# An antibody Fv against a MerR family regulator

The binder covers a mostly helical surface of the MerR family transcriptional regulator from Ligilactobacillus agilis. The heavy chain lies across helices that mix hydrophobic and charged side chains, while the light chain meets an arginine-rich patch extending onto the neighbouring strands.

Target: MIAEEKYYRIGEVAKLYNLTTPTIRFYEEIGLFPNLKRSAGSLRMFSAEELACIEDVECLKKTGMPLKDIADYIKWKQAGDSNLLQRLELIIKRAQTSDFNQGSSPLN

Starting Fv: VH: EVQLVESGGGLIQPGGSLRLSCVVSGFTDDLYVLSWIRQAPGKGLEWVSVINVIGNTYYADSVKGRFTISRDSSQNTLYLQMNSLRAEDTAVYYCARRRGAFDAWGQGTLVTVSS VL: DIQMTQSPSPLSASVGDRVTITCQASQDIEDELNWYQQKPGKAPKLLIHDATSLQAGVPSRFSGSGSGTDFTFTISSLQPEDIATYYCQQSYDRSTTFGGGTKVEIK

Modelled complex:
Amino acid sequence: MIAEEKYYRIGEVAKLYNLTTPTIRFYEEIGLFPNLKRSAGSLRMFSAEELACIEDVECLKKTGMPLKDIADYIKWKQAGDSNLLQRLELIIKRAQTSDFNQGSSPLN
Amino acid sequence: EVQLVESGGGLIQPGGSLRLSCVVSGFTDDLYVLSWIRQAPGKGLEWVSVINVIGNTYYADSVKGRFTISRDSSQNTLYLQMNSLRAEDTAVYYCARRRGAFDAWGQGTLVTVSS
Amino acid sequence: DIQMTQSPSPLSASVGDRVTITCQASQDIEDELNWYQQKPGKAPKLLIHDATSLQAGVPSRFSGSGSGTDFTFTISSLQPEDIATYYCQQSYDRSTTFGGGTKVEIK
Repeated sequence: MIAEEKYYRIGEVAKLYNLTTPTIRFYEEIGLFPNLKRSAGSLRMFSAEELACIEDVECLKKTGMPLKDIADYIKWKQAGDSNLLQRLELIIKRAQTSDFNQGSSPLN
Repeated sequence: EVQLVESGGGLIQPGGSLRLSCVVSGFTDDLYVLSWIRQAPGKGLEWVSVINVIGNTYYADSVKGRFTISRDSSQNTLYLQMNSLRAEDTAVYYCARRRGAFDAWGQGTLVTVSS
Repeated sequence: DIQMTQSPSPLSASVGDRVTITCQASQDIEDELNWYQQKPGKAPKLLIHDATSLQAGVPSRFSGSGSGTDFTFTISSLQPEDIATYYCQQSYDRSTTFGGGTKVEIK
């Protein structure tokens, strides 16, 4: 049997990331999900690809990045600019690590 | 306060071309999605086209291949290039902000396609 | 495309009457249904988004209800300034569609 790709409905995605469905619809409208699939009834089918995009955007928002710069990140990702994309992804990982580690204070 | 002002409408013969403009002001951020909606005289509303923040474009089947939506973000201007115009394209063309619903509209510009 | 069927059209009522307009979608659109008011010679104005949510500044006499395929727009007490054509619109699909409109007139 081929492993089936898991798909999420918009309500499940909202719950996973503590977002509202209007926010997720806004992300779709601005172009965050270029490969978003729809079922025969036009139901939005979110895959791991879309979830990863949401995680990136939410992390960038936590760093205080202006929405304009987040839009540029999305454009670079869609254009396949791997050098700039890799740099930004490293920054996102460092911000996620810093956010997680700020709850402990070893020596300051 | 958001303002959208359309221009470029007029009288044109079938088969002709026309370019509409929409100048947008009063937005507090750069993330807004713009759309064209049209209304034939005495008729209802019809969505025409949308351009998202990334620059991806989508069209109603009735205009696909003939109309091109574009945006100049440096001038906050939306365009609709209309080619191969037909009598059924006669309408008031509105520029609108799309957030699922259309929560801000211009006053429209009239395009008349007539021999 | 998702077809939106709107009724009645036209509609005549007296000032103070309760006015009800219905909109039916050809498929389940959850709550992604919006209502607009358009006065002659003017652009449409969004009144209600996502079936039930009033836009800021919209009088409380306007309301919306429904989900799935059947939606209702209500003016609890018709005022003279409410003479207009009302449209529903589904925002569920990128190829958004409008109902045919309901022209509301005073008797």

All structures and effects described here come from computation, and none from experiment. Numbering is sequential along each chain. Binder residues are marked heavy or light, and unmarked residues belong to the target.

## The helical face and the basic patch

The first design, heavy N52S in CDR-H2, has far lower predicted affinity than the starting Fv. The asparagine rests against I30, and with serine the complex cannot be placed reliably. The fit here may depend on asparagine's particular shape and polarity. The starting Fv remains the baseline.

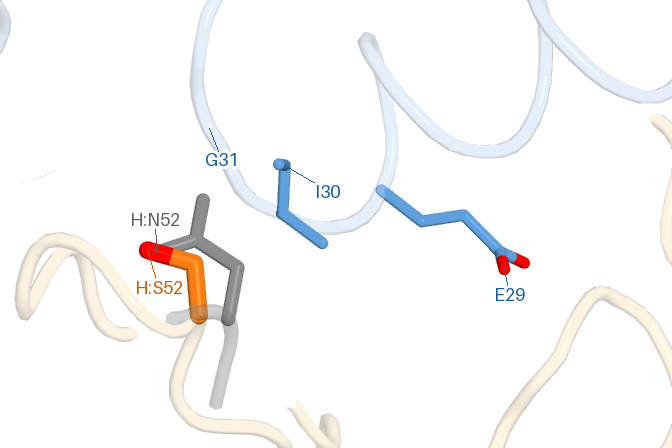
Heavy N52S beside E29, I30 and G31, with the old side chain gray, the new one orange and target residues blue. Throughout, dashed lines are the polar contacts of just the one model drawn; the description keeps to bonds found in a majority of the models.

Light E32M, in CDR-L1, lowers predicted affinity. The glutamate lies along R25 and forms salt bridges with R25 and R44. Methionine still touches R25 but cannot pair with its charge or that of R44, and the salt bridge from light D50 to R25 also disappears. A new contact between heavy I54 and A71 apparently does not compensate.

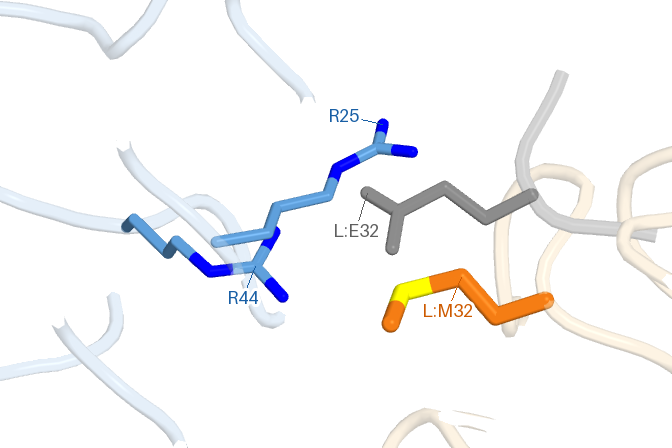
Light E32M with R25 and R44.

Predicted affinity is also lower with heavy D30F, in CDR-H1. The aspartate only grazes K68, whereas phenylalanine settles against it. The added contact does not explain the loss, though an acid near this lysine may offer a longer-range attraction that the ring lacks.

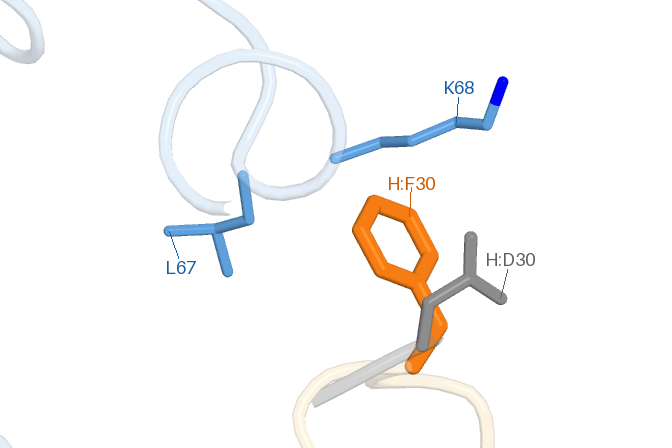
Heavy D30F near L67 and K68.

Light Y92D, in CDR-L3, leaves predicted affinity about the same. Tyrosine leans on S42 and L43 while its backbone hydrogen-bonds to R38. Aspartate keeps that bond and adds a backbone bond to R44, a hydrogen bond to S42 and salt bridges with R38 and R44. These polar gains may simply balance the lost packing, and the baseline keeps its tyrosine.

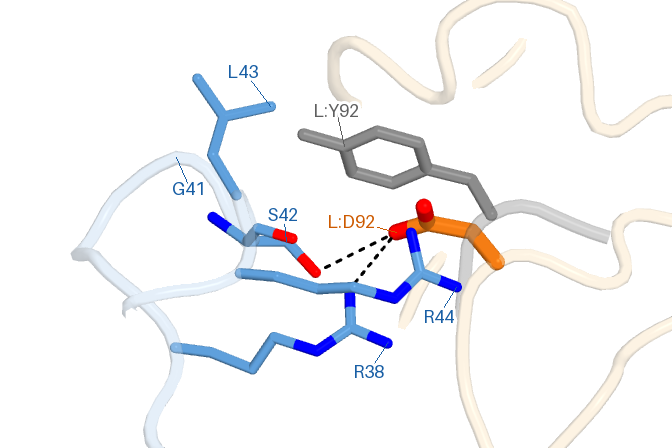
Light Y92D among R38, S42, L43 and R44.

With heavy V33I, in CDR-H1, predicted affinity falls sharply. Valine sits against E29 and I30, and the isoleucine design has no dependable binding arrangement. That one extra carbon matters so much suggests there is little spare room.

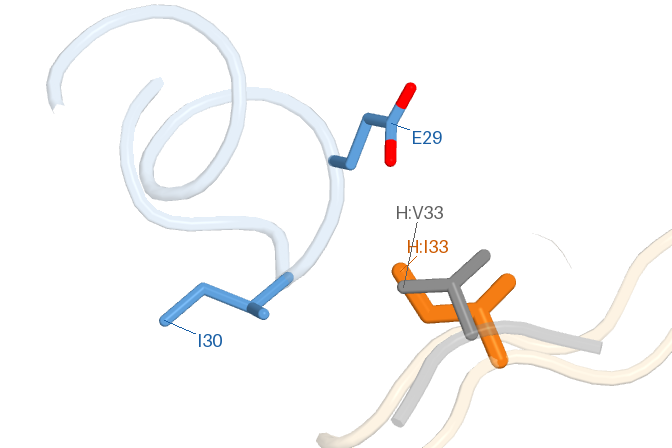
Heavy V33I beside E29 and I30.

Light E32F gives much lower predicted affinity. The charge that pairs with R25 and R44 is gone, and the Fv no longer docks convincingly. A rigid ring is probably harder to accommodate among these arginines than the flexible methionine.

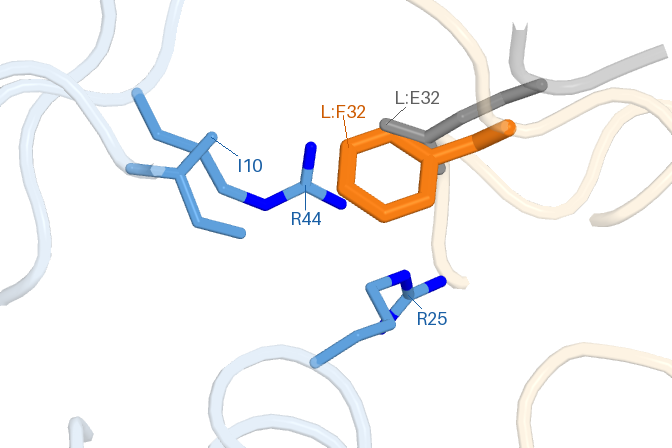
Light E32F with I10, R25 and R44.

## CDR-L3 along the strands

Light D93F raises predicted affinity. The aspartate has no lasting contact with the target, but phenylalanine lies against R38 and S42. An aromatic ring suits both the aliphatic stem and the flat, charged head of an arginine, which plausibly accounts for the gain. This design becomes the baseline.

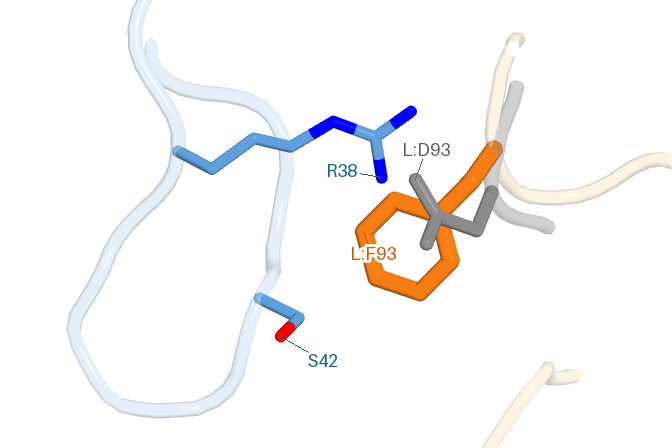
Light D93F next to R38 and S42.

## CDR-H2 around I30 and G31

Against the new baseline, heavy N52L has far lower predicted affinity. Asparagine here touches I30 and G31, while leucine yields no trustworthy model of the complex. Leucine is similar in size but nonpolar, and serine is polar but shorter, so the site seems to need size and polarity together.

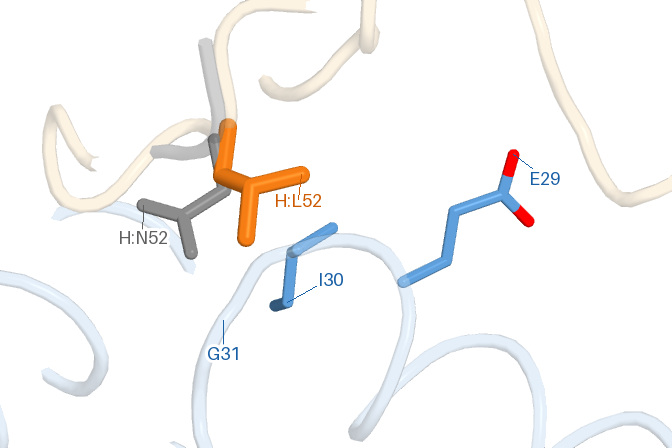
Heavy N52L beside E29, I30 and G31.

Heavy I54T makes little difference to predicted affinity. Isoleucine contacts G31, I74 and K75. Threonine keeps G31, exchanges the others for Q78 and forms a main-chain hydrogen bond with the backbone of I30. The trade looks even, and the mutation is not carried forward.

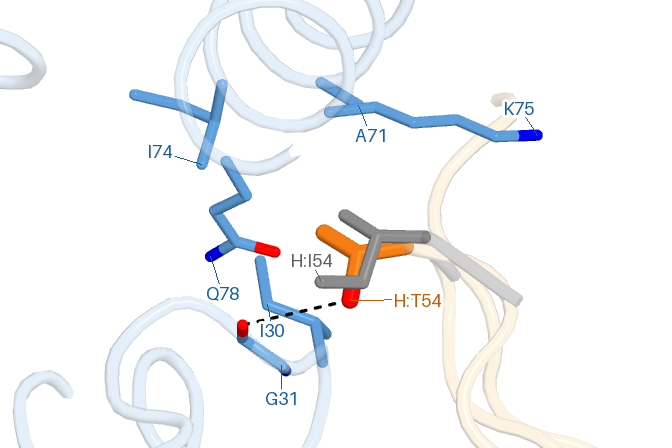
Heavy I54T with I30, G31, I74, K75 and Q78.

## CDR-H3 against the helix

Predicted affinity is higher with heavy G100L. Glycine offers only a backbone hydrogen bond to E29. Leucine preserves it and lays a side chain across P22, R25 and F26. Elsewhere, heavy I54 gains a backbone bond with I30, and light D31 loses its salt bridge to R25. Covering the nonpolar surface of the helix likely outweighs that loss. The baseline now carries both heavy G100L and light D93F.

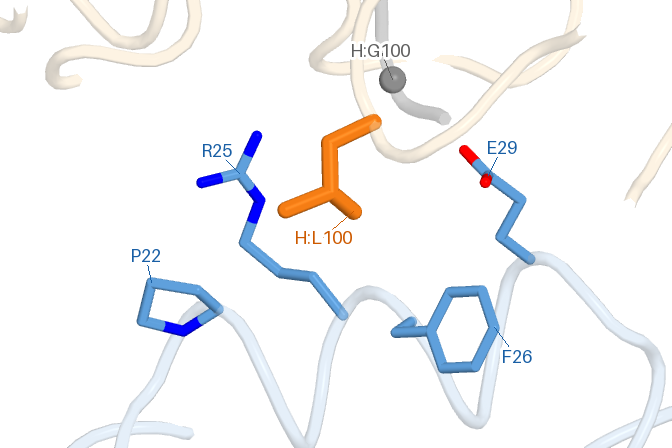
Heavy G100L with P22, R25, F26 and E29.

## The light chain at the arginines

Light Y92L sends predicted affinity far lower. Leucine keeps the backbone bond to R38 and touches S42 and L43, but loses the hydrogen bond that tyrosine now makes to the S42 backbone. Light Q27 gains a bond to the G41 backbone and light E30 reaches L43, while heavy V33 and heavy N52 lose contact with I30 and heavy V53 loses its backbone bond there. The Fv seems to shift toward the strands at the heavy chain's expense. Since aspartate is tolerated in the starting Fv, a polar group may matter more here than the ring.

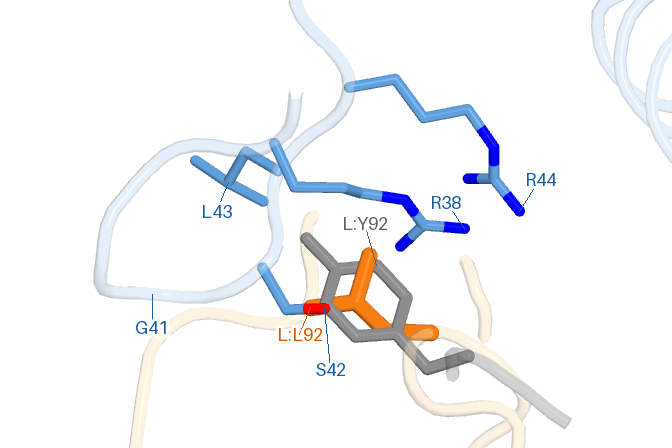
Light Y92L among R38, G41, S42 and L43.

For light E32L, predicted affinity again drops steeply. Leucine cannot reproduce the salt bridges to R25 and R44, and no well-defined complex emerges. Methionine, phenylalanine and leucine differ in shape but all do worse than glutamate, which points to the missing negative charge.

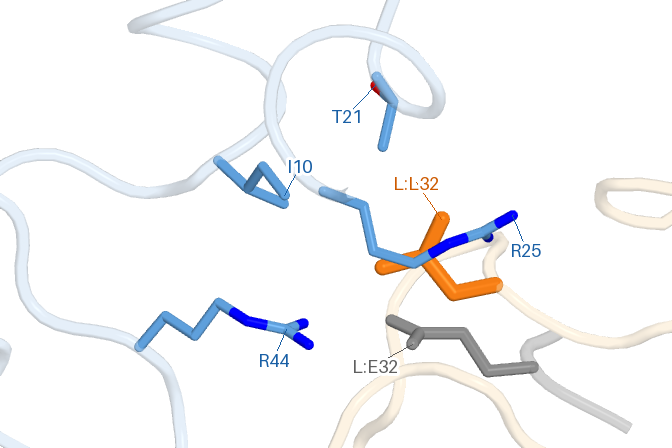
Light E32L with T21, R25 and R44.

## CDR-H3 near F26 and E29

Heavy R99W greatly lowers predicted affinity. The arginine only brushes F26 and E29, yet with tryptophan the position of the Fv becomes uncertain. The bulky indole may crowd the helix or disturb the neighbouring heavy R98 and heavy L100, both of which engage E29.

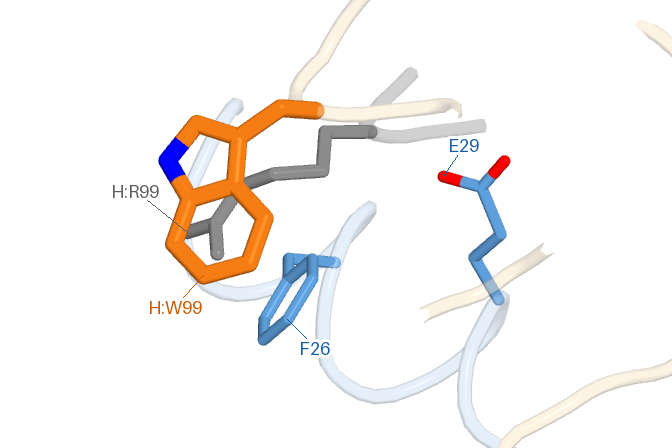
Heavy R99W near F26 and E29.

With heavy R99H, predicted affinity is essentially unchanged. Histidine turns the glancing approach to F26 into a real contact, without evident benefit. Its tolerance suggests that tryptophan's problem is size more than lost charge. Arginine stays in the baseline.

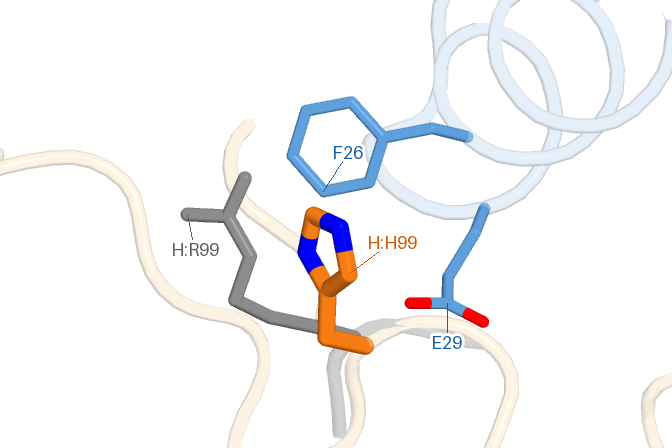
Heavy R99H near F26 and E29.

## The CDR-H2 and CDR-L3 flanks

Heavy I54T, now made alongside heavy G100L, again leaves predicted affinity about level. Both residues bond to the I30 backbone and contact G31 and K75. Threonine adds a hydrogen bond to the G31 backbone, and heavy V53 reaches K68. The new bond may only repay the cost of taking a hydroxyl out of water, and isoleucine is retained.

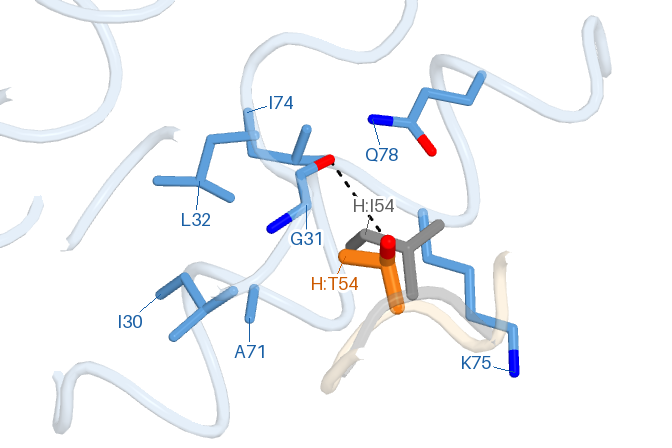
Heavy I54T with I30, G31 and K75.

Light F93Y results in far lower predicted affinity. Tyrosine keeps the ring's contacts with R38 and S42 and even adds a hydrogen bond to the G41 backbone, so the contacts do not explain the drop. Phenylalanine stays.

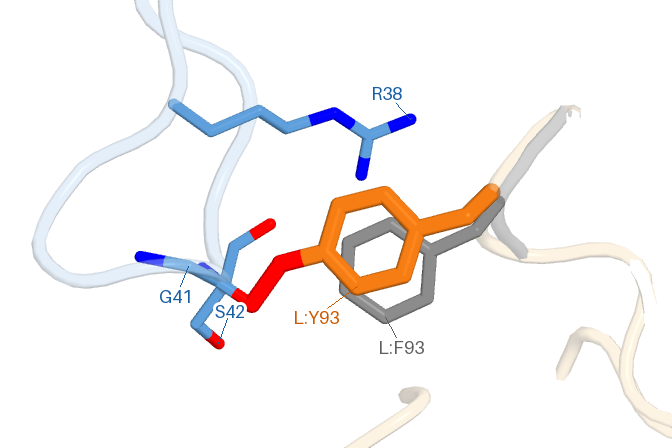
Light F93Y next to R38, G41 and S42.

## The interface as a whole

The best design combines light D93F with heavy G100L. Its predicted affinity is far higher than that of the starting Fv, though confidence in the modelled interface is only moderate.

Final Fv: VH: EVQLVESGGGLIQPGGSLRLSCVVSGFTDDLYVLSWIRQAPGKGLEWVSVINVIGNTYYADSVKGRFTISRDSSQNTLYLQMNSLRAEDTAVYYCARRRLAFDAWGQGTLVTVSS VL: DIQMTQSPSPLSASVGDRVTITCQASQDIEDELNWYQQKPGKAPKLLIHDATSLQAGVPSRFSGSGSGTDFTFTISSLQPEDIATYYCQQSYFRSTTFGGGTKVEIK

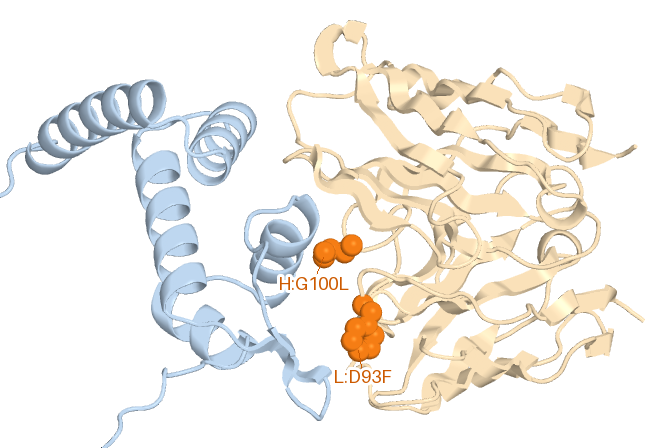
The final complex, with the target pale blue, the binder pale orange, and the side chains from heavy G100L and light D93F as orange spheres.

The predictions favor a binder that matches the target's charges and fits closely around I30. Light E32 and light D50 supply acids for R25, with light E32 also reaching R44, and heavy R98 pairs with E29. At I30, the preference is for a compact valine at heavy 33 and asparagine at heavy 52, supported by backbone bonds from heavy V53 and heavy I54.

Around that core, they favor hydrophobic side chains where none previously engages the target: leucine at heavy 100 over P22, R25 and F26, and phenylalanine at light 93 against R38 and S42. Light 92 appears to want a side chain that can hydrogen-bond, while heavy 54 accepts threonine and heavy 99 accepts histidine.

The changes they disfavor are nonpolar residues at light 32, leucine at light 92, serine or leucine at heavy 52, extra bulk at heavy 33 or heavy 99, phenylalanine at heavy 30, and a hydroxyl on the light 93 ring. On this surface, an added hydrogen bond is no assurance of higher predicted affinity.